# Antibody Fv designs against a Burkholderiaceae acyl carrier protein

The starting design was an antibody Fv that sat mainly on the helices of its target, an acyl carrier protein from Burkholderiaceae. Structures and outcomes alike were computed, not measured: each replacement's effect was inferred from how a predictive model judged the interface.

Target sequence: MQTQATSLAQPLDADVRELFATLLGLAPHEIGDDQDFFELGGDSLLVIKLVARIRRKLGVELAPGDVFDHPSVASLSALLAARQGA

Starting design: VH: EVQLQQSGPGLVKPSQTLSLTCAISGDSISNEFYAWNWIRQSPSRGLEWLGRTVIVEEEYNDYAVSVKSRITINPDTSKNQFSLQLNSVTPEDTAVYYCARQELISREGRGRDALDVWGQGTMVTVSS VL: QAVVTQPASVSGSPGQSITISCTGTSSDIRVLNYVSWYQQHPGKAPKLIIYEVSKRASGISYRFSGSKSGNTASLTISGLQAEDEANYYCSSAPYSSSFGGGTKVTVL

Modelled complex:
């Protein structure tokens, strides 16, 4: 019999997806984990807003280039997890 | 009709801080559709982007890796201007310094994402 | 590290067309989606001439056009005139705001 600790951990994926959804004007289900923010309609203004909101909500400093290099929910969430753990 | 007017000293001694100011007329530094940049130009390096400030919900600054440890850009909303401070200068920092406005691309595709208004330039010589 | 490269110089005779290339150094061609071009005469600040690859800035002559193909963006000046003698810079990476090394255009 396995005992699992019940934790309502919101994975960073959910937070990032919600930020993408809000900024892009999409529903969360319209955003695939590997879809590129810029292919979904992101632009330089929205990247700056995204970085600012991530700093405020998650406490992680990003540059716009970090989003360019990690442009999906999955890849950006992985970057954020690495920087929160440091 | 947007104009950028630069001011600041043109001679700075090595190891000191280079300080320049760019005053904005015909637009607001708080306009979320624009970023405010510093660029420099020298014969050996051509045009070199140094950094930008933008006020989108809050102040956000972005700096070139090559100068990130020495640079500060500060917006001043009350004076409608922004400044450049570059610490610990050497003769390699000798250049003409420009401020420039960048129109950010929006979802409606109306921005240019390009430097559409430039200041007049300030020649800064770093010499003892 | 340079994001884009440009030839050091290009020359042409009055009335001819010339093309200046802006070639990306990486396989990520997304950096070329926002290419802008700047003209700079001696002693003056740069002036925006082309943005978003091919769109002319306000007041810029139709003789200036921009395009891209694959990993290269191009600025073409048709009907070359003496006033076109200047340095031309491309900028291709909106998030890093990197400039090419510049191209000196000489009108013969």
């Amino acid at each position: 019999m396995q005992t699992q600790a019940t934790s309502l951990a919101q994975p960073l994926d959910a937070d990032v997806r919600e930020l993408f959804a809000t900024l892009l004007g999409l529903a969360p289900h319209e955003i695939g984990d590997d879809q590129d923010f810029f292919e979904l309609g992101g632009d330089s203004l929205l990247v700056i807003k995204l970085v600012a909101r991530i700093r405020r909500k998650l406490g992680v400093e990003l540059a716009p280039g970090d989003v360019f290099d990690h442009p999906s929910v999955a890849s950006l969430s992985a970057l954020l997890a690495a920087r929160q753990g440091a | 009709e947007v104009q950028l007017q630069q001011s600041g000293p043109g001679l700075v001694k090595p190891s000191q801080t280079l300080s320049l100011t760019c005053a904005i007329s015909g637009d607001s530094i708080s306009n979320e559709f624009y970023a405010w940049n510093w660029i420099r130009q020298s014969p050996s390096r051509g045009l070199e982007w140094l950094g930008r400030t933008v006020i989108v919900e809050e102040e956000y600054n972005d700096y070139a890796v090559s100068v990130k440890s020495r640079i500060t850009i500060n917006p001043d909303t009350s004076k409608n201007q922004f400044s450049l401070q570059l610490n610990s200068v050497t003769p390699e920092d000798t250049a003409v310094y420009y401020c420039a406005r960048q129109e950010l691309i929006s979802r409606e595709g109306r921005g240019r994402d390009a430097l559409d208004v430039w200041g007049q330039g300030t020649m800064v010589t770093v010499s003892s | 590290q340079a994001v884009v490269t440009q030839p050091a110089s290009v020359s042409g005779s009055p009335g001819q067309s010339i093309t200046i290339s802006c070639t990306g150094t990486s396989s990520d061609i997304r950096v070329l989606n926002y290419v802008s071009w700047y003209q700079q005469h001696p002693g003056k600040a740069p002036k925006l001439i082309i943005y978003e690859v091919s769109k002319r800035a306000s007041g810029i002559s139709y003789r200036f056009s921009g395009s891209k193909s694959g990993n290269t963006a191009s600025l073409t000046i048709s009907g070359l005139q003496a006033e076109d003698e200047a340095n031309y810079y491309c900028s291709s990476a909106p998030y890093s705001s990197s400039f090419g090394g510049g191209t000196k255009v000489t009108v013969l």

HC and LC mark the binder's heavy and light chain residues, numbered sequentially along each chain.

CDR-H3 lay over target Asp43, Ser44 and Leu45, while HC Val54, Val56, Tyr60 and Leu104 gathered around target Ile48. Acidic HC Glu32, Glu57 and Glu58 paired with a basic stretch formed by target Lys49, Arg53, Arg55 and Arg56. LC Arg30, Val31 and Tyr95 met target Phe68. Each design was made from, and compared with, the best one so far, called the baseline.

## HC Leu104 to Ile

Changing HC Leu104 to Ile, in CDR-H3, gave a design that ranked worse. Leucine had rested against target Leu45 and Ile48, and the variant could not be placed reliably. Isoleucine is similarly hydrophobic but branches closer to the backbone, so shape may have been the difficulty.

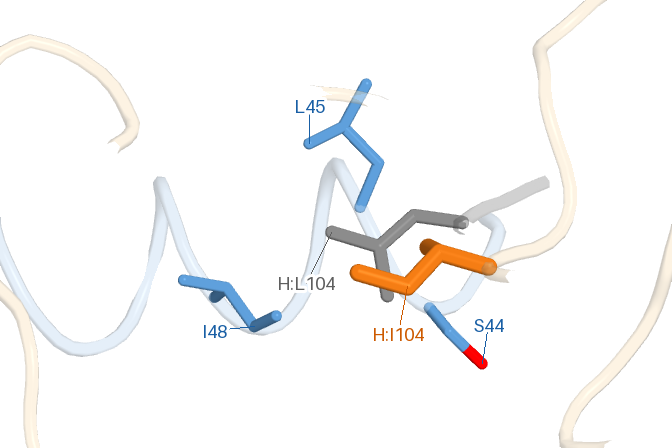
HC Leu104 to Ile beside target Ser44, Leu45 and Ile48, with the old side chain gray, the new one orange and target residues blue. The close-ups each come from a single predicted structure, whose polar contacts are dashed; the text goes by what most predictions agree on, which may be fewer bonds.

## HC Asp113 to Ser

The calculation disfavored HC Asp113 to Ser. This CDR-H3 aspartate had only grazed target Ser44, and the variant's position was uncertain. So faint a contact does not explain the loss by itself.

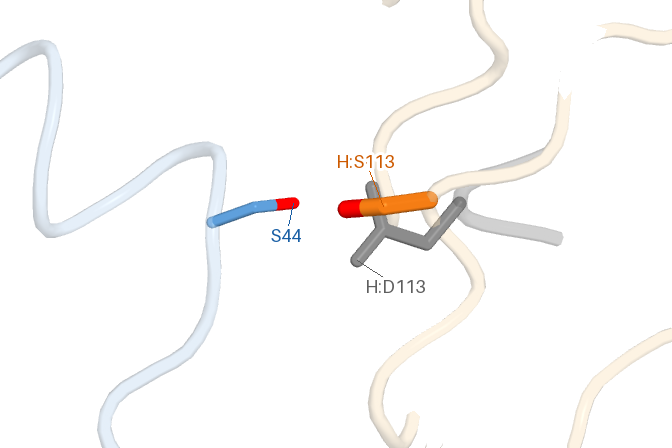
HC Asp113 to Ser near target Ser44, with the variant laid onto the baseline pose.

## HC Ser106 to Ala

HC Ser106 to Ala left the ranking about the same and was not kept. In CDR-H3, serine had brushed target Asp43, whereas alanine found no consistent partner. Elsewhere, LC Pro94 gained contact with target Phe68, while losses included hydrogen bonds from HC Tyr60 and Ile105 to the target backbone. The serine hydroxyl appeared dispensable.

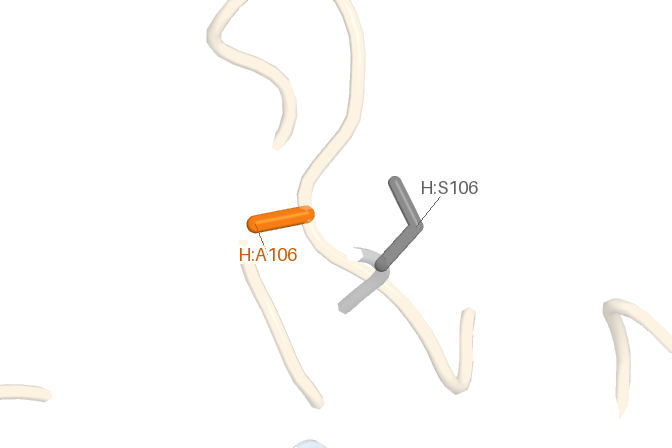
HC Ser106 to Ala, with the old binder laid onto the new pose and no target residue close enough to draw.

## LC Arg30 to Ile

With LC Arg30 to Ile, in CDR-L1, the modelled interaction got weaker. Arginine had formed a salt bridge with target Asp36, lain against target Phe68 and hydrogen-bonded to its backbone. No dependable pose emerged for isoleucine, whose side chain can supply neither the charge nor the hydrogen bond.

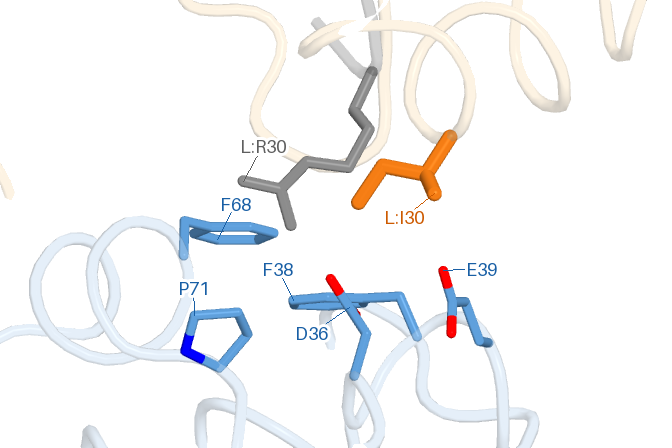
LC Arg30 to Ile among target Asp36, Phe38, Glu39, Phe68 and Pro71.

## HC Leu104 to Lys

HC Leu104 to Lys ranked far worse. The model gave no trustworthy arrangement to succeed leucine's contacts with target Leu45 and Ile48. A charged group is costly to bury against such nonpolar side chains, which plausibly made this more damaging than isoleucine.

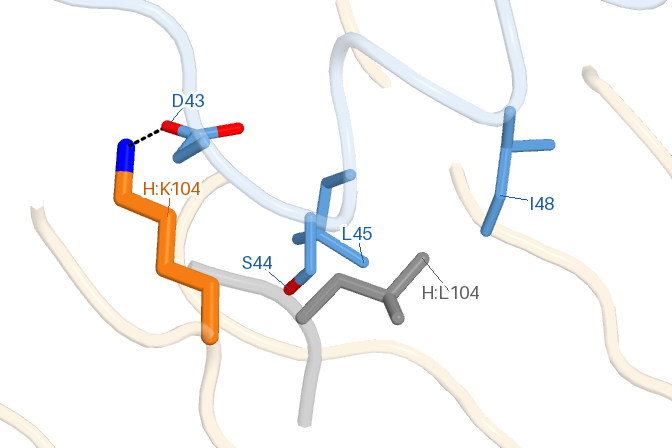
HC Leu104 to Lys beside target Asp43, Ser44, Leu45 and Ile48.

## HC Glu57 to Val

The predicted effect of HC Glu57 to Val was negative. From CDR-H2, glutamate had leaned on target Arg53 and formed salt bridges with it and target Arg56. The valine design could not be positioned with confidence, probably because a short, neutral side chain no longer complemented this basic patch.

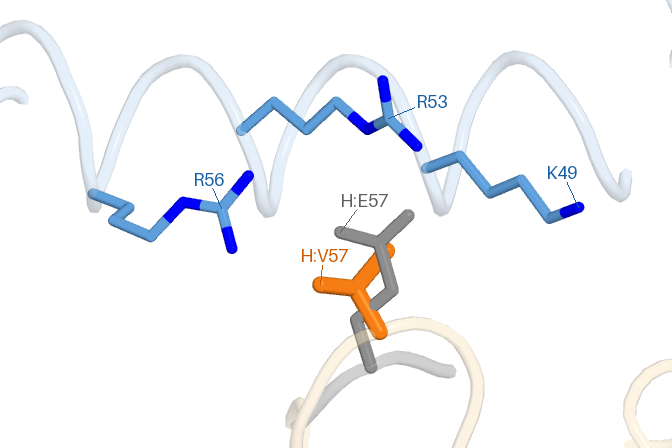
HC Glu57 to Val facing target Lys49, Arg53 and Arg56.

## LC Tyr95 to Phe

LC Tyr95 to Phe ranked better and became the baseline. In CDR-L3, tyrosine had touched target Phe38, Ser44, Val47, Pro64 and Phe68. Phenylalanine kept target Ser44, Val47 and Pro64, and traded the two aromatic partners for target Ile48.

Removing the hydroxyl may have let the ring settle more comfortably on this largely nonpolar surface. The gain came even though HC Ile105 and Arg107 lost hydrogen bonds to the target.

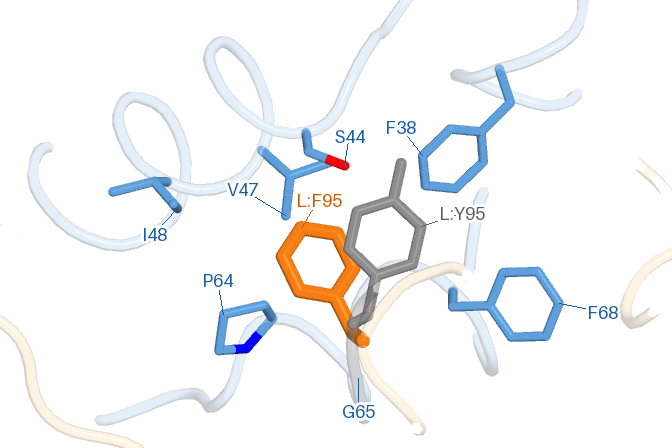
LC Tyr95 to Phe among target Phe38, Ser44, Val47, Ile48, Pro64, Gly65 and Phe68.

## HC Arg112 to Ile

HC Arg112 to Ile made no appreciable difference to the ranking, so arginine stayed. It had made only glancing contact with target Asp43 from CDR-H3, and isoleucine made none that persisted. Opposite charges can be neighbors without forming a useful pair, as seemed to be the case here.

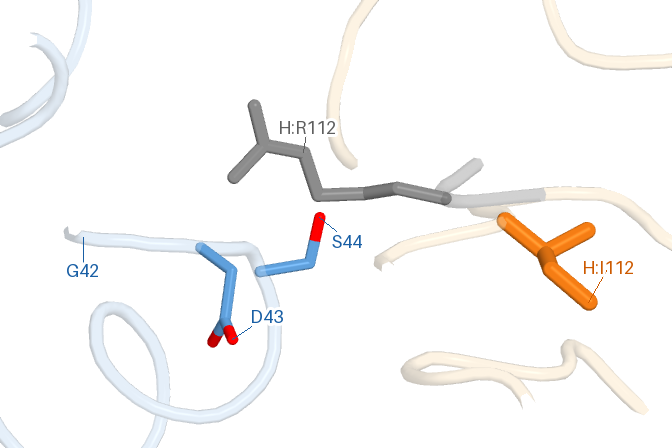
HC Arg112 to Ile near target Gly42, Asp43 and Ser44.

## LC Phe95 to Pro

The calculation strongly disfavored LC Phe95 to Pro. The aromatic ring had covered target Ser44, Val47, Ile48 and Pro64, and without it the binder's placement was unresolved. Proline offers much less surface and restricts the backbone, here directly after LC Pro94. Either effect could have contributed.

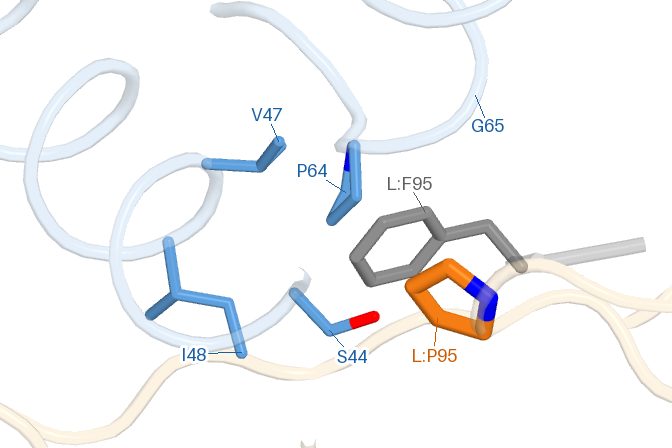
LC Phe95 to Pro by target Ser44, Val47, Ile48, Pro64 and Gly65, with the variant laid onto the baseline pose.

## HC Leu104 to Phe

For HC Leu104 to Phe, the predicted effect was neutral, and leucine was retained. Both side chains met target Ser44, Leu45 and Ile48. Nearby, HC Ser44-facing and outer contacts shifted: HC Ile105 gained a hydrogen bond to target Ser44 and HC Arg107 engaged target Leu24, while HC Val54 lost target Ile48 and HC Val56 lost target Leu45.

Taken with isoleucine and lysine, this suggested that the position suited a hydrophobic side chain without branching next to the backbone.

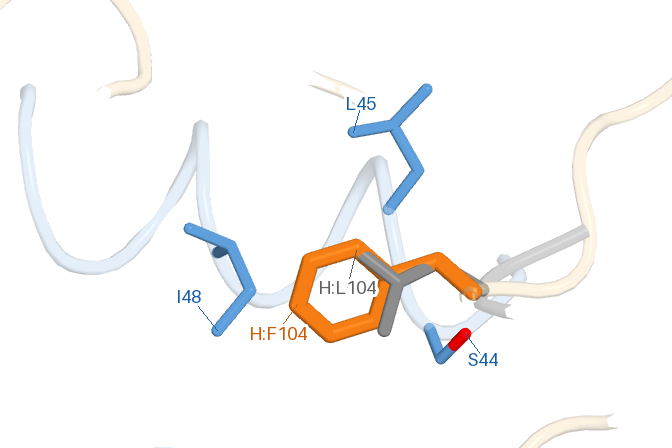
HC Leu104 to Phe against target Ser44, Leu45 and Ile48.

## LC Arg30 to Val

LC Arg30 to Val ranked worse. Valine held no lasting contact, giving up arginine's salt bridge to target Asp36 and its hold on target Phe68, although LC Phe95 now reached that ring. As with isoleucine, a short hydrophobic side chain seemed unable to stand in for arginine's reach and polar tip.

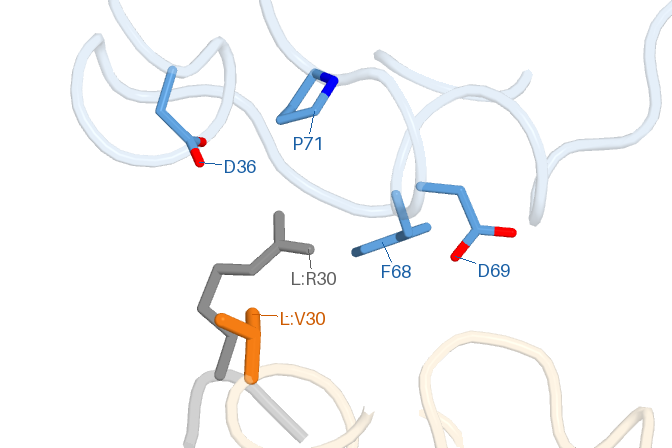
LC Arg30 to Val near target Asp36, Phe68, Asp69 and Pro71.

## HC Asp113 to Ser, with LC Phe95 present

On this baseline, HC Asp113 to Ser made the modelled interaction weaker. Aspartate here hydrogen-bonded to target Ser44, which the shorter serine scarcely reached. HC Val54 also lost target Ile48, and HC Glu58 lost its salt bridge with target Arg55. Both serine designs pointed to a role for the carboxylate, perhaps in supporting CDR-H3 as well as in meeting the target.

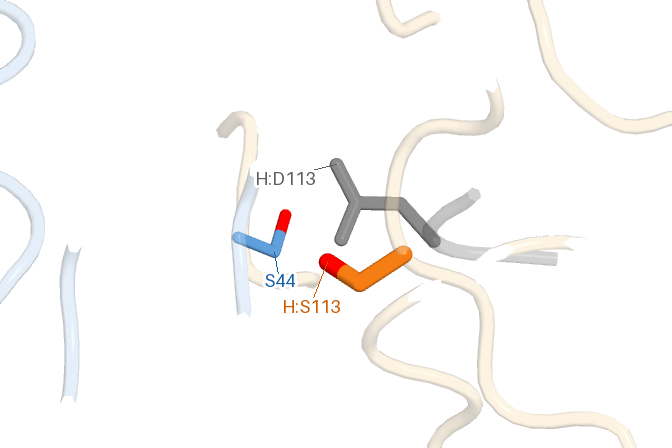
HC Asp113 to Ser beside target Ser44.

## HC Val56 to Gln

HC Val56 to Gln, in CDR-H2, had a negative predicted effect. Valine had nestled against target Leu45, Ile48 and Lys49, but glutamine kept only the lysine. LC Arg30 and Val31 also stopped resting on target Phe68, although some contacts formed elsewhere. A flexible, polar amide was probably a poorer cover for the target's hydrophobic side chains.

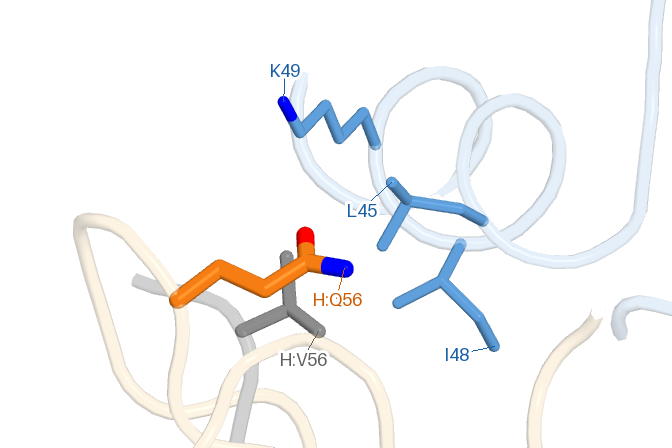
HC Val56 to Gln beside target Leu45, Ile48 and Lys49.

## HC Ile105 to Ser

The calculation favored HC Ile105 to Ser, and it joined LC Phe95 in the baseline. This CDR-H3 isoleucine had pressed against target Asp43 and Leu45. Serine preserved the leucine contact and hydrogen-bonded to the aspartate. The likely benefit was that a carboxylate now faced a hydrogen-bond donor in place of a bulky hydrocarbon.

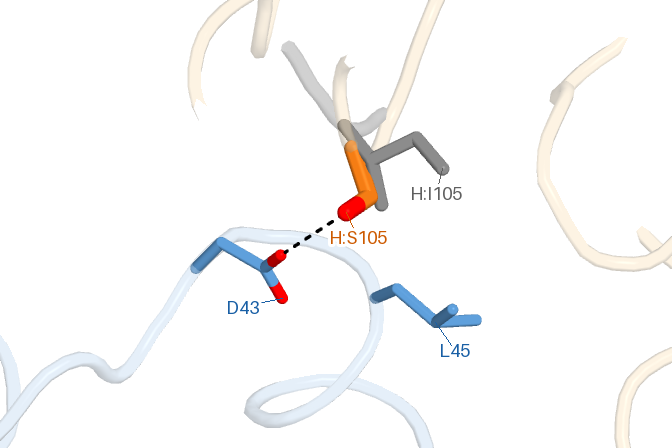
HC Ile105 to Ser beside target Asp43 and Leu45.

## LC Leu32 to Phe

LC Leu32 to Phe, in CDR-L1, ranked worse. Leucine had no regular partner, whereas phenylalanine reached target Phe38 and Phe68, and HC Tyr60 and Asp62 gained contacts too. However, HC Leu104 lost a backbone hydrogen bond with target Ser44, and HC Arg112 disengaged from target Gly42 and Asp43. The added bulk may have shifted the binder at the expense of CDR-H3.

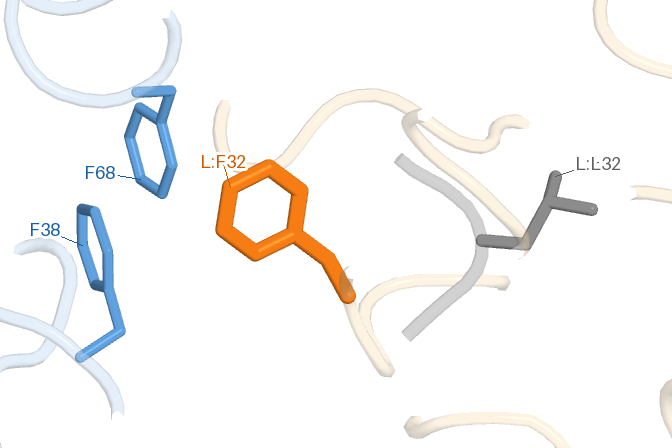
LC Leu32 to Phe by target Phe38 and Phe68, with the old binder laid onto the new pose.

## HC Ala35 to Val

With HC Ala35 to Val, in CDR-H1, the modelled interaction got stronger, and the replacement was kept. Alanine had made no stable contact, but valine reached target Ile48, plausibly filling a small gap beside it.

The surroundings also adjusted. HC Tyr60 hydrogen-bonded to the backbone of target Ile48, HC Glu57 met target Ala52, and HC Glu58 met target Arg56. HC Val56 lost target Leu45, and the salt bridges from HC Glu32 to target Lys49 and HC Glu58 to target Arg55 disappeared.

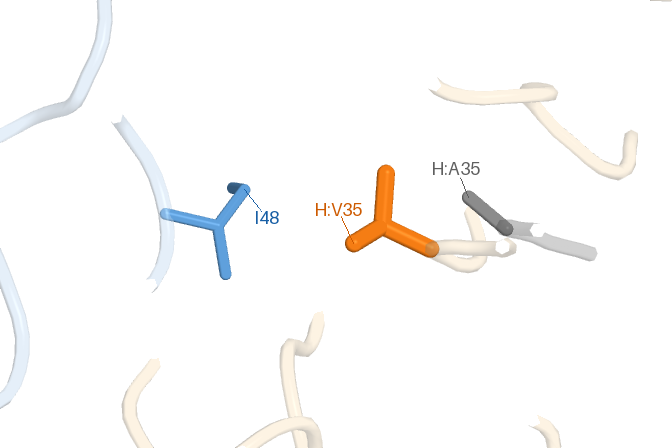
HC Ala35 to Val beside target Ile48.

## The resulting design

The best design combined LC Tyr95 to Phe, HC Ile105 to Ser and HC Ala35 to Val. It ranked far better than the start, and its interface was predicted with confidence.

Final sequence: VH: EVQLQQSGPGLVKPSQTLSLTCAISGDSISNEFYVWNWIRQSPSRGLEWLGRTVIVEEEYNDYAVSVKSRITINPDTSKNQFSLQLNSVTPEDTAVYYCARQELSSREGRGRDALDVWGQGTMVTVSS VL: QAVVTQPASVSGSPGQSITISCTGTSSDIRVLNYVSWYQQHPGKAPKLIIYEVSKRASGISYRFSGSKSGNTASLTISGLQAEDEANYYCSSAPFSSSFGGGTKVTVL

Some details had shifted along the way. HC Ser105 now hydrogen-bonded to target Ser44 and the backbone of target Leu45, rather than to target Asp43. LC Arg30 retained its hydrogen bond to the backbone of target Phe68 but no longer paired with target Asp36.

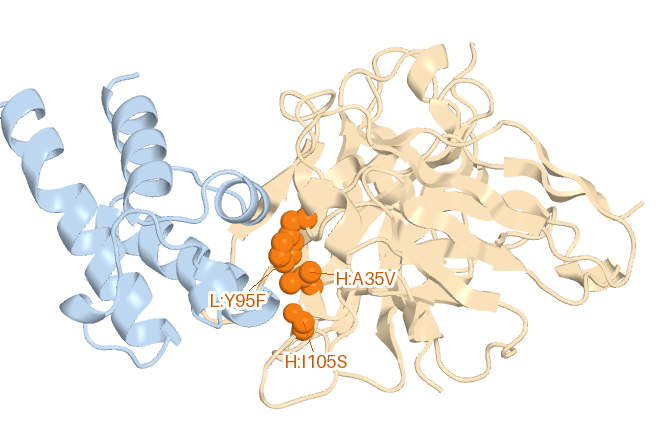
The whole final complex, with the target pale blue, the binder pale orange and side chains that differ from the start as orange spheres.

## What this target wants from a binder

The predictions favored close nonpolar cover over target Leu45, Val47, Ile48 and Pro64. That meant valine at HC 35 and 56, leucine or phenylalanine at HC 104, and an aromatic ring at LC 95, preferably phenylalanine.

Around that core, they favored polar partners: serine at HC 105 and aspartate at HC 113 near target Ser44, glutamate at HC 57 facing target Arg53, and arginine at LC 30 reaching the backbone of target Phe68. HC 106 and 112 tolerated the replacements tried.

The calculations argued against lysine or isoleucine at HC 104, glutamine at HC 56, serine at HC 113, proline at LC 95, and short hydrophobic side chains at HC 57 or LC 30. They also disfavored phenylalanine at LC 32, where new aromatic contacts came with a weaker predicted interaction overall.